The target is an Amphi-Trp domain-containing protein from Nibricoccus aquaticus. Its binding site combines a helix with two strands and the short loop joining them.

Target sequence: MASNRTLLAALSEQLEPKGTFVLGGESIILLGQKKLKVGERYPITFEGAVYELEITAIETTRFSVRYKNEEITRPIVITKSGK

The binder is an antibody Fv, starting from: VH: QVQLVQSGAEVKKPGSSVKVSCKASGGSIRNLPISWVRQAPGQGLEWMGWIGPKYGVTNYAQKFQGRVIITADESSNTAYMELNSLKSEDTAVYYCAKLTKERVGYSKHNVRLIIDIWGQGTMVTVSS VL: DIVLTQTPLSLPVSLGDQASISCRSSQSLLLSDGNSYLHWYLQKPGQSPKLLIYKASNRASGVPDRFSGSGSGTDFTLKISRVEAEDLGVYFCSQSYQIPSQTFGAGTKLELK

Structure prediction before any mutation:
């Protein structure tokens, strides 16, 4: 069983994508309060330690992150409050 | 109710390695974050590192990075700490200890780890 | 890195005395939940350390109420209202604020004068 893949799935659930935009021909994702481009690393705290996830892809409706040799793609969901 | 029982005392020569075991009872090592702390004779406590539950992720103090290996074996319910390239200043009592998670604020992911249950200690003497 | 400075390093007492031990942190240990992540351990002669107080002021299970912890942020105090023979040993403060590290003060030896 690949424990890194299970860990990456748990870590990626904590990510809070706020949106994406393009600046200077580069795609940028907003994760919480941080702006990140492909190749940059996002620190995430889980169970008393810090893990660094590498951004590997940024698209309009999804993004991908890597931990060690495992990679996962997450949706970018924009939720409006009910009126 | 968790108890930690460590392997017996060891005498080692400089340049060799030691591997101390820490057997858990009253709980599965798979679910227990385990910390390793040492105490040189007449000295204070020095954190070496810890291993997290389930995924086996390790975190080492900078001083020991590259010399210490912390592992856990679920089948024997035992954690291990291996210290390489021993020197006389590595003479110490080595403790394993169980960590308890404390949540900070509203986030279930923002936790801190508190040492609560200690093993009995393992004396490692390094002499020529 | 966070440095914990304990004072005094040695505290000679008579049985029945009140004892007071200080731990000062080089930076605040206060987190967003209003708690300070500073803990106290007692190591009796020949024994492993045991958790005494966690998060500055909470007594661990089985710890007598003559032990109390106080303080927040950077300055912390452990008090023993009436020292008993079983209280003798070395007291360590520890912080769990800075993940993943766990660091200790140098210790305060409570001993008979």
């Amino acid at each position: 069983m690949a424990s890194n893949r299970t860990l990456l799935a748990a870590l990626s659930e904590q990510l809070e994508p706020k949106g994406t935009f393009v600046l200077g021909g580069e795609s940028i994702i907003l994760l919480g309060q941080k702006k990140l481009k492909v190749g940059e690393r996002y620190p995430i705290t889980f169970e008393g330690a810090v893990y660094e996830l590498e951004i590997t892809a940024i698209e309009t409706t999804r993004f991908s992150v890597r931990y060690k040799n495992e990679e996962i793609t997450r949706p970018i969901v924009i939720t409006k409050s009910g009126k | 109710q968790v108890q930690l029982v460590q392997s017996g005392a060891e005498v080692k020569k400089p340049g060799s390695s030691v591997k101390v075991s820490c057997k858990a009872s009253g709980g599965s090592i798979r679910n227990l974050p385990i910390s390793w702390v040492r105490q040189a004779p007449g000295q204070g406590l020095e954190w070496m590192g810890w291993i997290g539950p389930k995924y086996g992720v390790t975190n080492y103090a900078q001083k020991f990075q590259g010399r210490v290996i912390i592992t856990a074996d679920e089948s024997s319910n035992t954690a291990y700490m291996e210290l390489n390239s021993l020197k006389s200043e590595d003479t110490a009592v080595y403790y394993c200890a169980k960590l308890t998670k404390e949540r900070v604020g509203y986030s279930k992911h923002n936790v801190r780890l508190i040492i609560d249950i200690w093993g009995q200690g393992t004396m490692v003497t390094v002499s020529s | 890195d966070i440095v914990l400075t304990q004072t005094p390093l040695s505290l000679p007492v008579s049985l029945g005395d009140q004892a007071s031990i200080s731990c000062r942190s080089s930076q605040s240990l206060l987190l967003s939940d209003g708690n300070s992540y500073l803990h106290w351990y007692l190591q009796k002669p020949g024994q492993s350390p045991k958790l005494l107080i966690y998060k500055a002021s909470n007594r661990a299970s089985g710890v007598p109420d003559r032990f109390s912890g106080s303080g927040s942020g950077t300055d912390f105090t452990l008090k023993i209202s009436r020292v008993e023979a079983e209280d003798l040993g070395v007291y360590f403060c520890s912080q769990s604020y800075q993940i993943p590290s766990q660091t200790f003060g140098a210790g305060t030896k409570l001993e008979l004068k």

Nothing here is measured: structures and effects on binding all come from a prediction model. Binder residues carry HC (heavy chain) or LC (light chain), and unprefixed residues are the target's. Numbering is sequential along each chain.

Initially, HC Lys101 forms a salt bridge with Glu47, while HC Trp50, Val111 and Leu113 and LC Ile99 surround the loop. HC Tyr55 and His109 reach the helix, and HC Val57 meets Tyr51. Each mutant is built on, and compared with, the baseline: the best design so far.

## Mutant 1

With HC K101N + HC H109M + LC P100H, would predicted binding stay the same? No, it would decrease. The model cannot place this mutant reliably. Neutral asparagine cannot keep the CDR-H3 salt bridge to Glu47, a plausible cost, though the contact with Gln14 may also suffer.

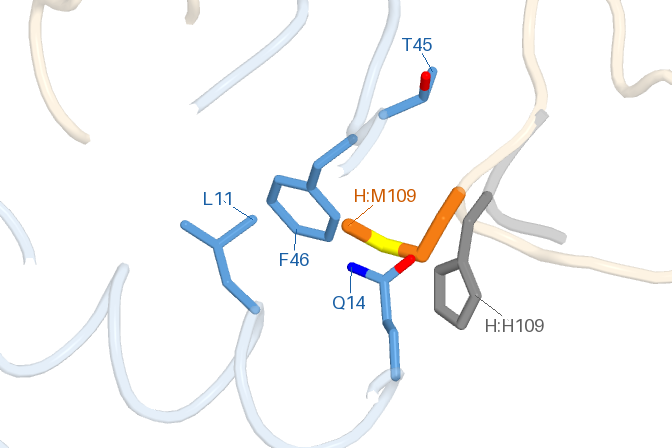
HC H109M overlaid on the baseline pose near Gln14 and Phe46, with the old side chain gray, the new one orange and target residues blue. The close-ups each come from a single predicted structure, whose polar contacts are dashed; the discussion ignores those that don't recur across predictions.

## Mutant 2

Does HC P53G + HC N59R hurt predicted binding? No, it is essentially unchanged. The original CDR-H2 residues only graze Glu47 and Ala49, respectively, so perhaps little is at stake. The mutant's pose is too uncertain to say more.

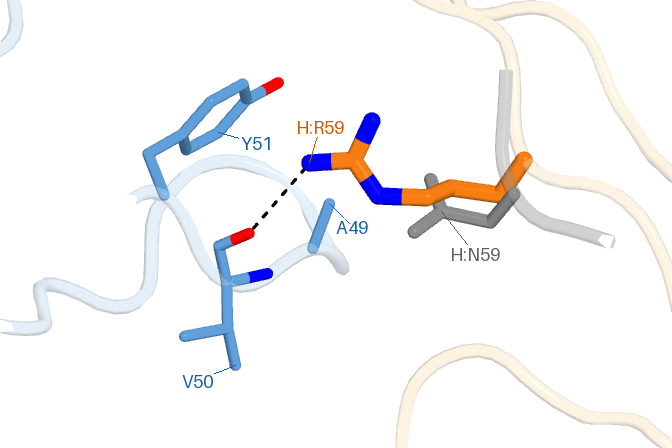
HC N59R near Ala49, Val50 and Tyr51.

## Mutant 3

Is HC G52N + HC H109Y predicted to bind more tightly? Yes, and it becomes the baseline. HC Asn52 hydrogen-bonds to Glu47, where glycine had no side chain to offer, and HC Tyr109 keeps the packing on Gln14. HC Lys101 and Leu113 now pack against Glu47, and HC Val111 gains a backbone hydrogen bond with Gly48. Either mutation could be responsible.

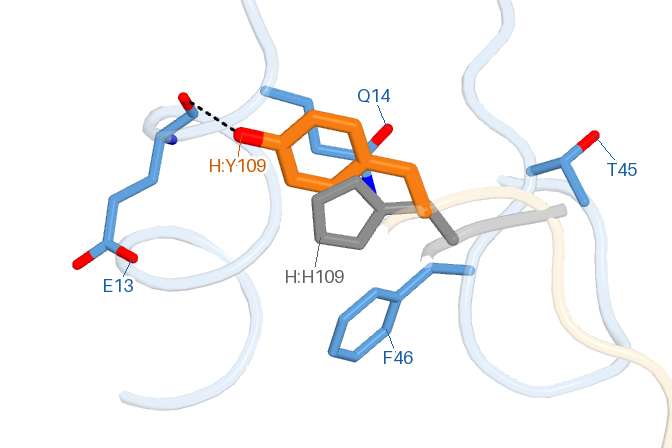
HC H109Y near Glu13, Gln14, Thr45 and Phe46.

## Mutant 4

Is HC N59S + LC P100K a stronger binder in the model? No, far weaker, with no dependable pose. The old residues only brush Ala49 and Gly48, so contacts explain little. The proline's rigid ring may help shape CDR-L3.

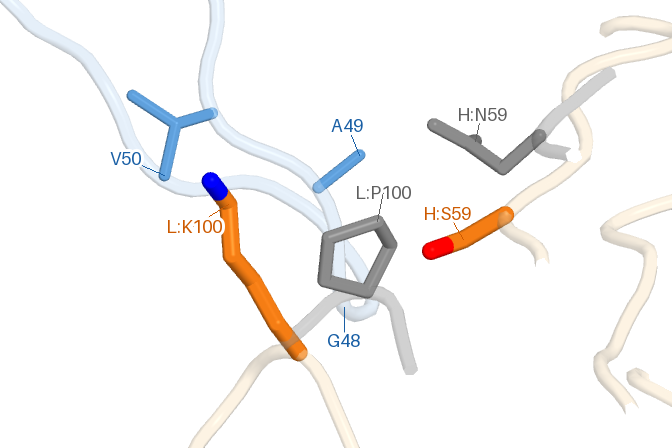
LC P100K and HC N59S near Gly48, Ala49 and Val50.

## Mutant 5

Would HC V57Y + HC Y109I improve the binder? Probably not; its prediction is much worse, and its placement unclear. Tyrosine may crowd the spot where HC Val57 meets Tyr51, while branched isoleucine may fit Gln14 less well than a flat ring.

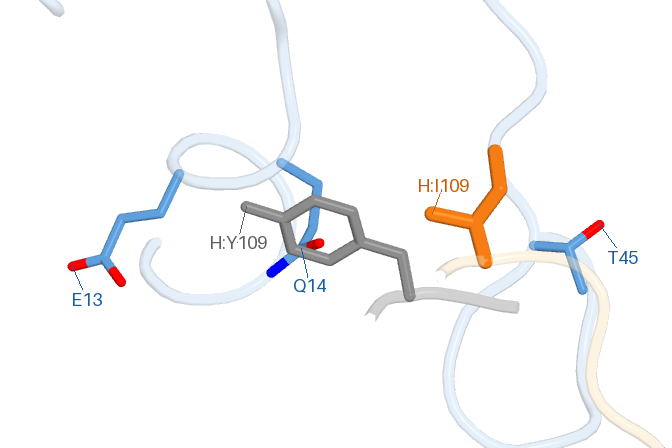
HC Y109I near Glu13, Gln14 and Thr45.

## Mutant 6

With HC R30Q + HC N59R, would predicted binding stay the same? Yes, about the same. CDR-H1 loses a faint touch on Met1, while the long HC Arg59 lies against Ala49 and hydrogen-bonds to the Val50 backbone. These added contacts bring no net gain, so the baseline stays.

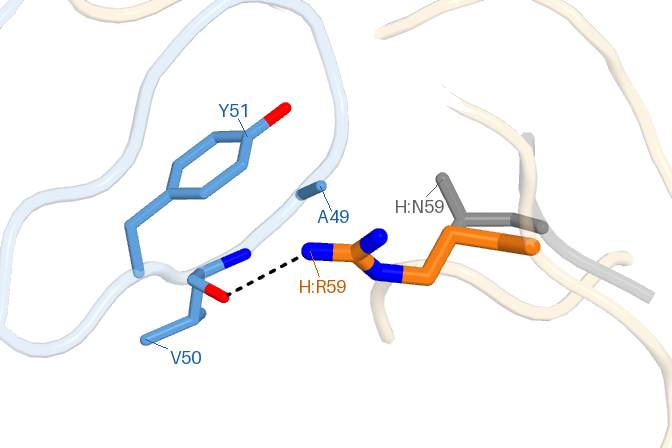
HC N59R beside Ala49, Val50 and Tyr51.

## Mutant 7

Does HC G56R + HC Y109F + LC I99A hurt predicted binding? Yes, badly, and no clear pose emerges. Alanine probably cannot cover Gly48, Ala49 and Val50 as LC Ile99 does. Added bulk near Ser3, or the hydroxyl lost from HC Tyr109, could also matter.

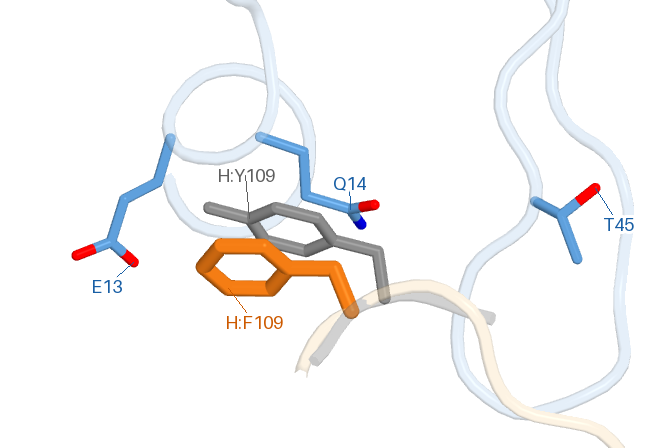
HC Y109F near Glu13, Gln14 and Thr45.

## Mutant 8

Is HC K101E + HC Y109D predicted to bind more tightly? No, far more weakly. The pose is unresolved, but repulsion is a likely reason: one acid replaces the salt-bridge partner of Glu47, and another replaces the ring on Gln14, next to Glu13.

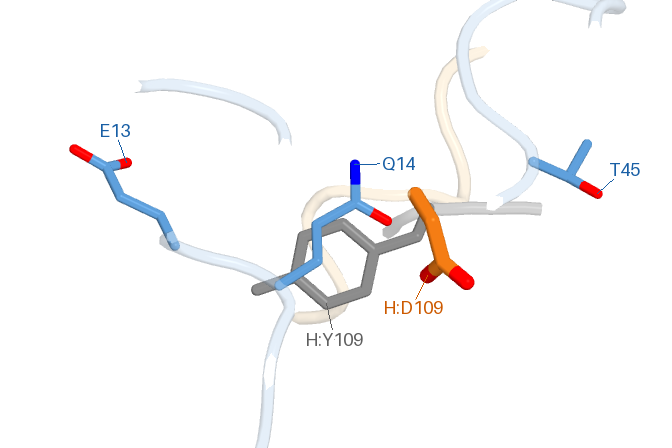
HC Y109D near Glu13, Gln14 and Thr45.

## Mutant 9

Is HC W50V + HC Y109H a stronger binder in the model? No, much weaker, and it cannot be placed with confidence. HC His109 packed on Gln14 in the starting design, so suspicion leans toward losing HC Trp50, whose broad ring covers Gly48 and Ala49.

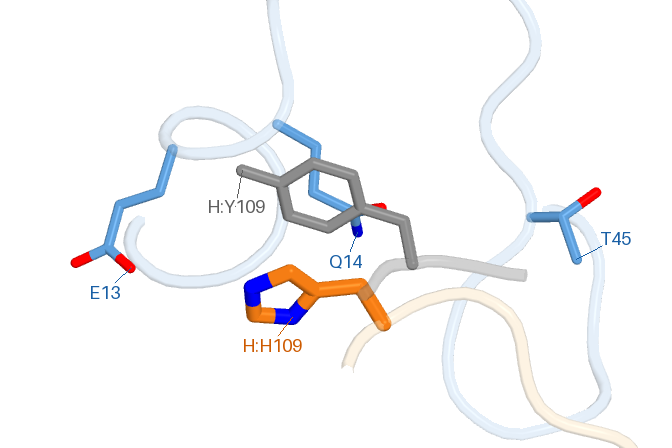
HC Y109H near Glu13, Gln14 and Thr45.

## Mutant 10

Would HC K101R + LC P100F improve the binder? Probably not; the prediction is far worse, with no trustworthy pose. Arginine keeps the positive charge facing Glu47, so the bulky phenylalanine, replacing a proline beside Gly48, is the likelier problem.

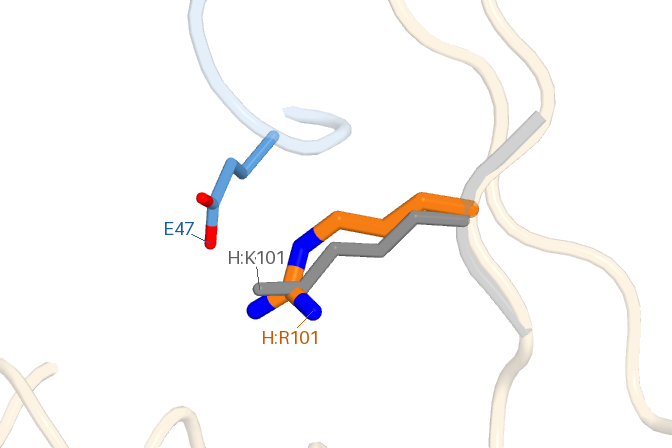
HC K101R overlaid on the baseline pose near Glu47.

## Mutant 11

With HC K101R + HC N110Q, would predicted binding stay the same? No, it would increase, making this the baseline. HC Arg101 keeps the salt bridge and packing with Glu47, and HC Gln110 grazes Thr45 as asparagine did. HC Tyr55 trades Thr6 for Glu47, while HC Val111 loses its Gly48 hydrogen bond and HC Leu113 its Glu47 packing. These shifts do not clearly explain the gain, but arginine's tolerance here strengthens the case against LC P100F.

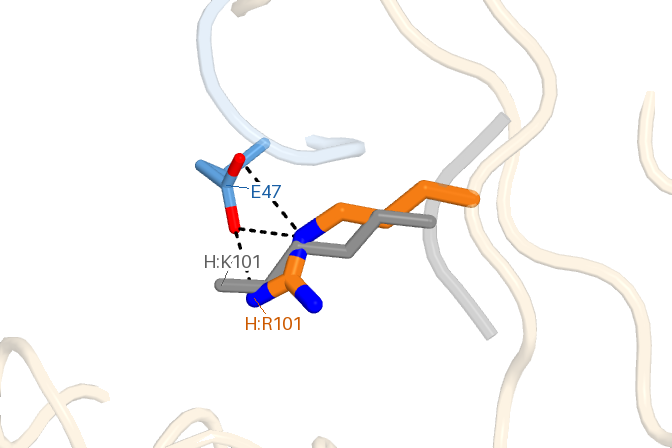
HC K101R beside Glu47.

## Mutant 12

Does HC Y109K + HC V111N + HC L113H hurt predicted binding? Yes, severely. In this baseline, HC Tyr109 packs on Gln14, Phe46 and Glu47 and shares a backbone hydrogen bond with Glu47; lysine keeps only Gln14. HC Asn111 merely skims the loop that valine packed against. HC His113 trades Gly48 packing for Glu47 contacts, including a hydrogen bond, which apparently cannot offset the lost nonpolar surface.

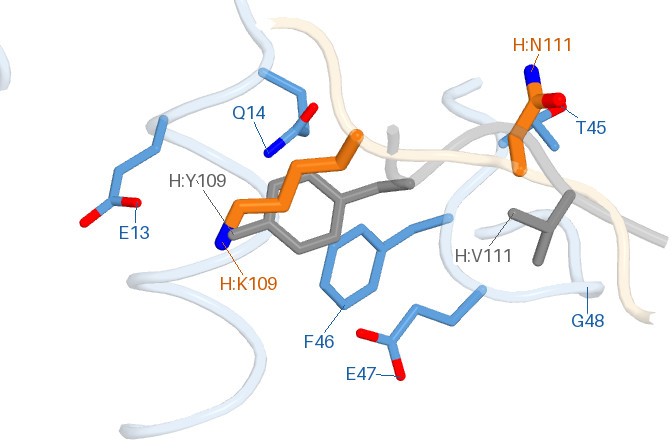
HC Y109K and HC V111N near Gln14, Phe46, Glu47 and Gly48.

## Mutant 13

Is HC V57L + HC Y106S + LC P100Q predicted to bind more tightly? No, much more weakly, and its pose is uncertain. HC Val57 rests on Leu7 in this baseline, where leucine may be too long. HC Tyr106 has no lasting target contact, and CDR-L3 again loses its proline.

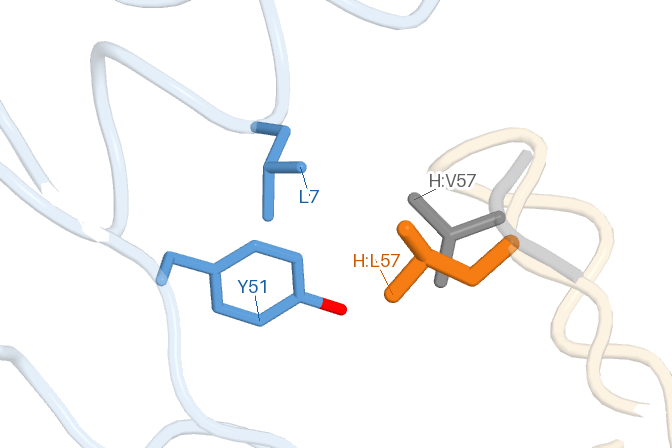
HC V57L near Leu7 and Tyr51.

## Mutant 14

Is HC R101K + HC Y109G + HC V111Y a stronger binder in the model? No, far weaker. The salt bridge survives, and HC Tyr111 packs on Glu47 and makes a backbone hydrogen bond with Gly48. HC Gly109 hydrogen-bonds to Gln14 and Glu47 through its backbone but loses all the ring's packing, a plausible cause.

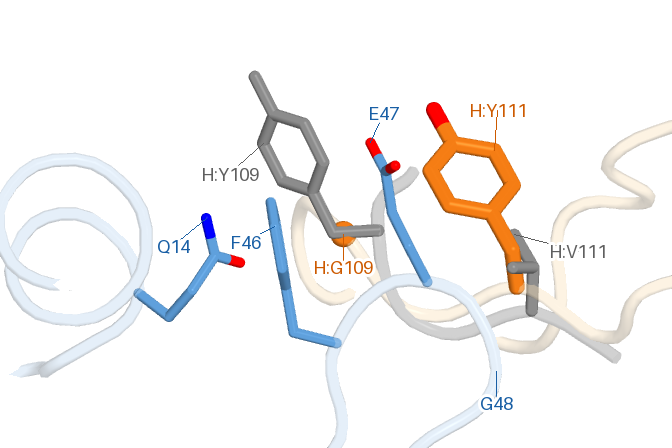
HC Y109G and HC V111Y near Gln14, Phe46, Glu47 and Gly48.

## Mutant 15

Would HC N59Y + HC L113W improve the binder? Probably not; it is predicted to be much worse. HC Tyr59 finds no steady contact. HC Trp113 leaves Gly48 to pack on Glu47 and hydrogen-bond to its backbone. The extra bulk may displace neighbors: HC Trp50 loses Gly48, HC Arg101 its Glu47 packing, and HC Tyr109 its backbone hydrogen bond.

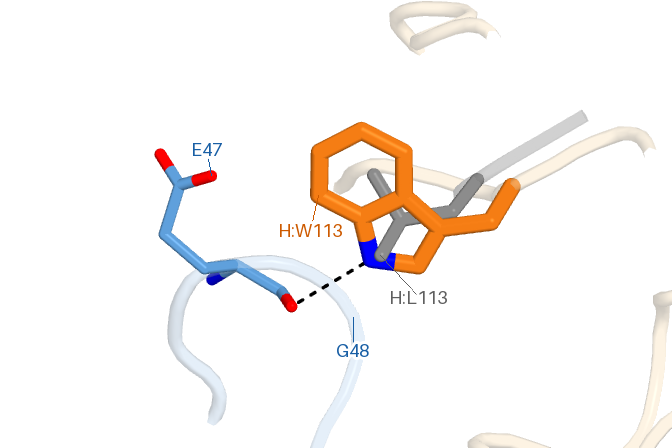
HC L113W near Glu47 and Gly48.

## Mutant 16

With HC N52K + LC I99L, would predicted binding stay the same? No, it would fall sharply, leaving no reliable pose. Despite its favorable charge, lysine may be too long to replace the HC Asn52 hydrogen bond to Glu47. Leucine's different branching may also fit Gly48, Ala49 and Val50 poorly.

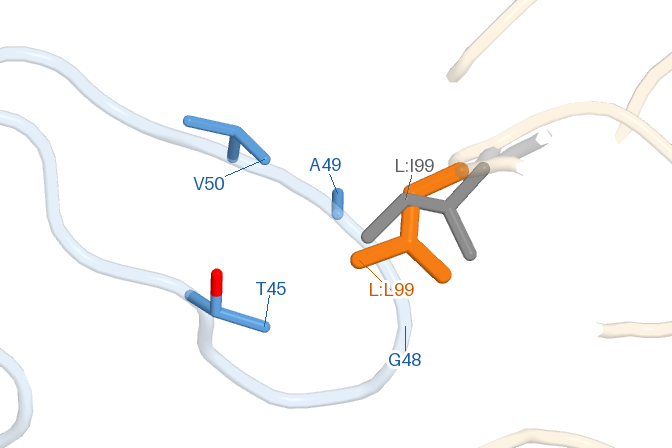
LC I99L near Thr45, Gly48, Ala49 and Val50.

## Mutant 17

Does HC W50Y + HC Y109N hurt predicted binding? Yes, greatly, and the model settles on no pose. Both side chains shrink, probably weakening the cover over Gly48 and Ala49 and the packing on Gln14, Phe46 and Glu47.

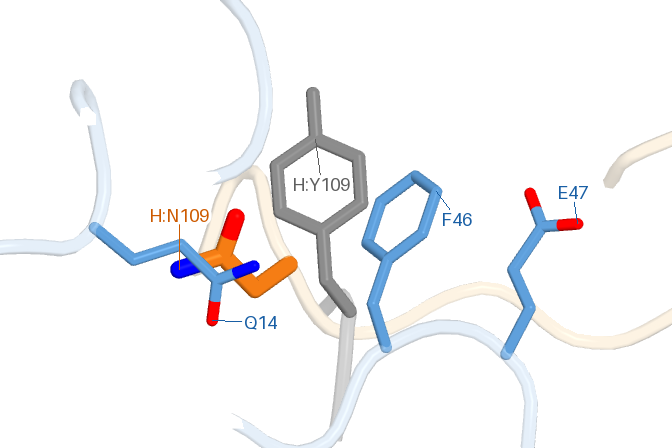
HC Y109N near Gln14, Phe46 and Glu47.

## Mutant 18

Is HC P33I + LC Y37W + LC S101T predicted to bind more tightly? Yes, and it is carried forward. HC Ile33 in CDR-H1 newly brushes Glu47, while neither LC position holds a target contact before or after. HC Leu113 regains Glu47 and HC Tyr55 trades Glu47 for Thr6, but HC Tyr109 loses Phe46 and its backbone hydrogen bond. The contacts leave the gain unexplained; it may be indirect.

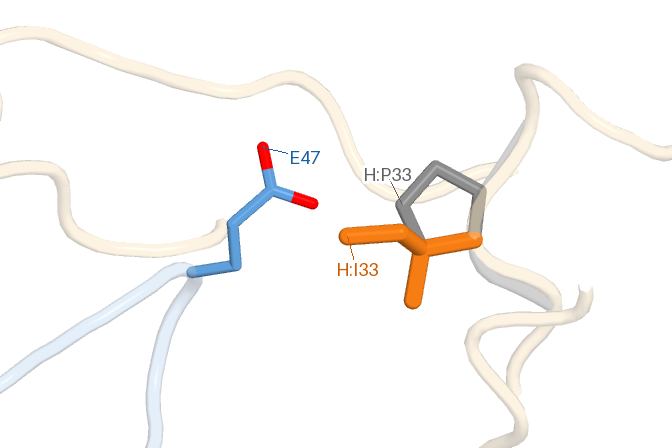
HC P33I near Glu47.

## What this target wants

Mutant 18 is the best design overall, carrying HC P33I + G52N + K101R + H109Y + N110Q and LC Y37W + S101T. It is predicted to bind far better than the start, with moderate confidence in the interface.

Final sequence: VH: QVQLVQSGAEVKKPGSSVKVSCKASGGSIRNLIISWVRQAPGQGLEWMGWINPKYGVTNYAQKFQGRVIITADESSNTAYMELNSLKSEDTAVYYCAKLTRERVGYSKYQVRLIIDIWGQGTMVTVSS VL: DIVLTQTPLSLPVSLGDQASISCRSSQSLLLSDGNSWLHWYLQKPGQSPKLLIYKASNRASGVPDRFSGSGSGTDFTLKISRVEAEDLGVYFCSQSYQIPTQTFGAGTKLELK

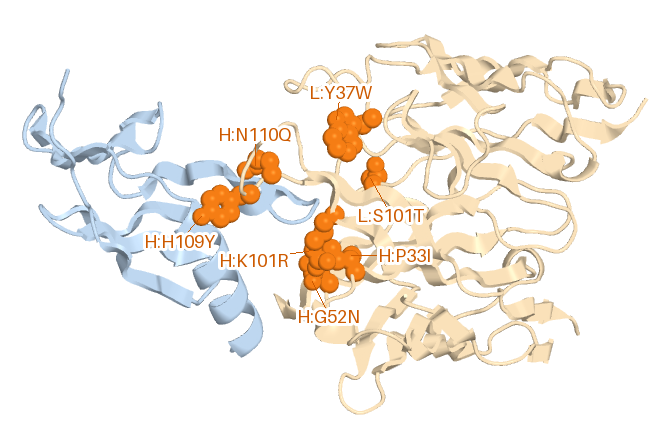
The final complex, with the target pale blue, the binder pale orange and side chains that differ from the start as orange spheres.

The predictions favor surrounding Glu47 with a positive side chain at HC 101, a short hydrogen-bond donor at HC 52, and modest hydrophobic residues at HC 111 and 113. HC Trp50 and LC Ile99 suit the small Gly48 and Ala49, with the isoleucine also reaching Val50. Elsewhere they favor HC Tyr55 against Thr6, Leu7, Ala10 and Phe46, HC Tyr109 on Gln14, compact HC Val57 by Tyr51, and HC Gln110 on Thr45.

They disfavor acids facing Glu47 or Gln14, shrinking the aromatic residues at HC 50 and 109, enlarging HC 57 or 113, replacing LC Ile99 or Pro100, and trading packing for hydrogen bonds. Because every mutant combines mutations, these single-position preferences remain inferences.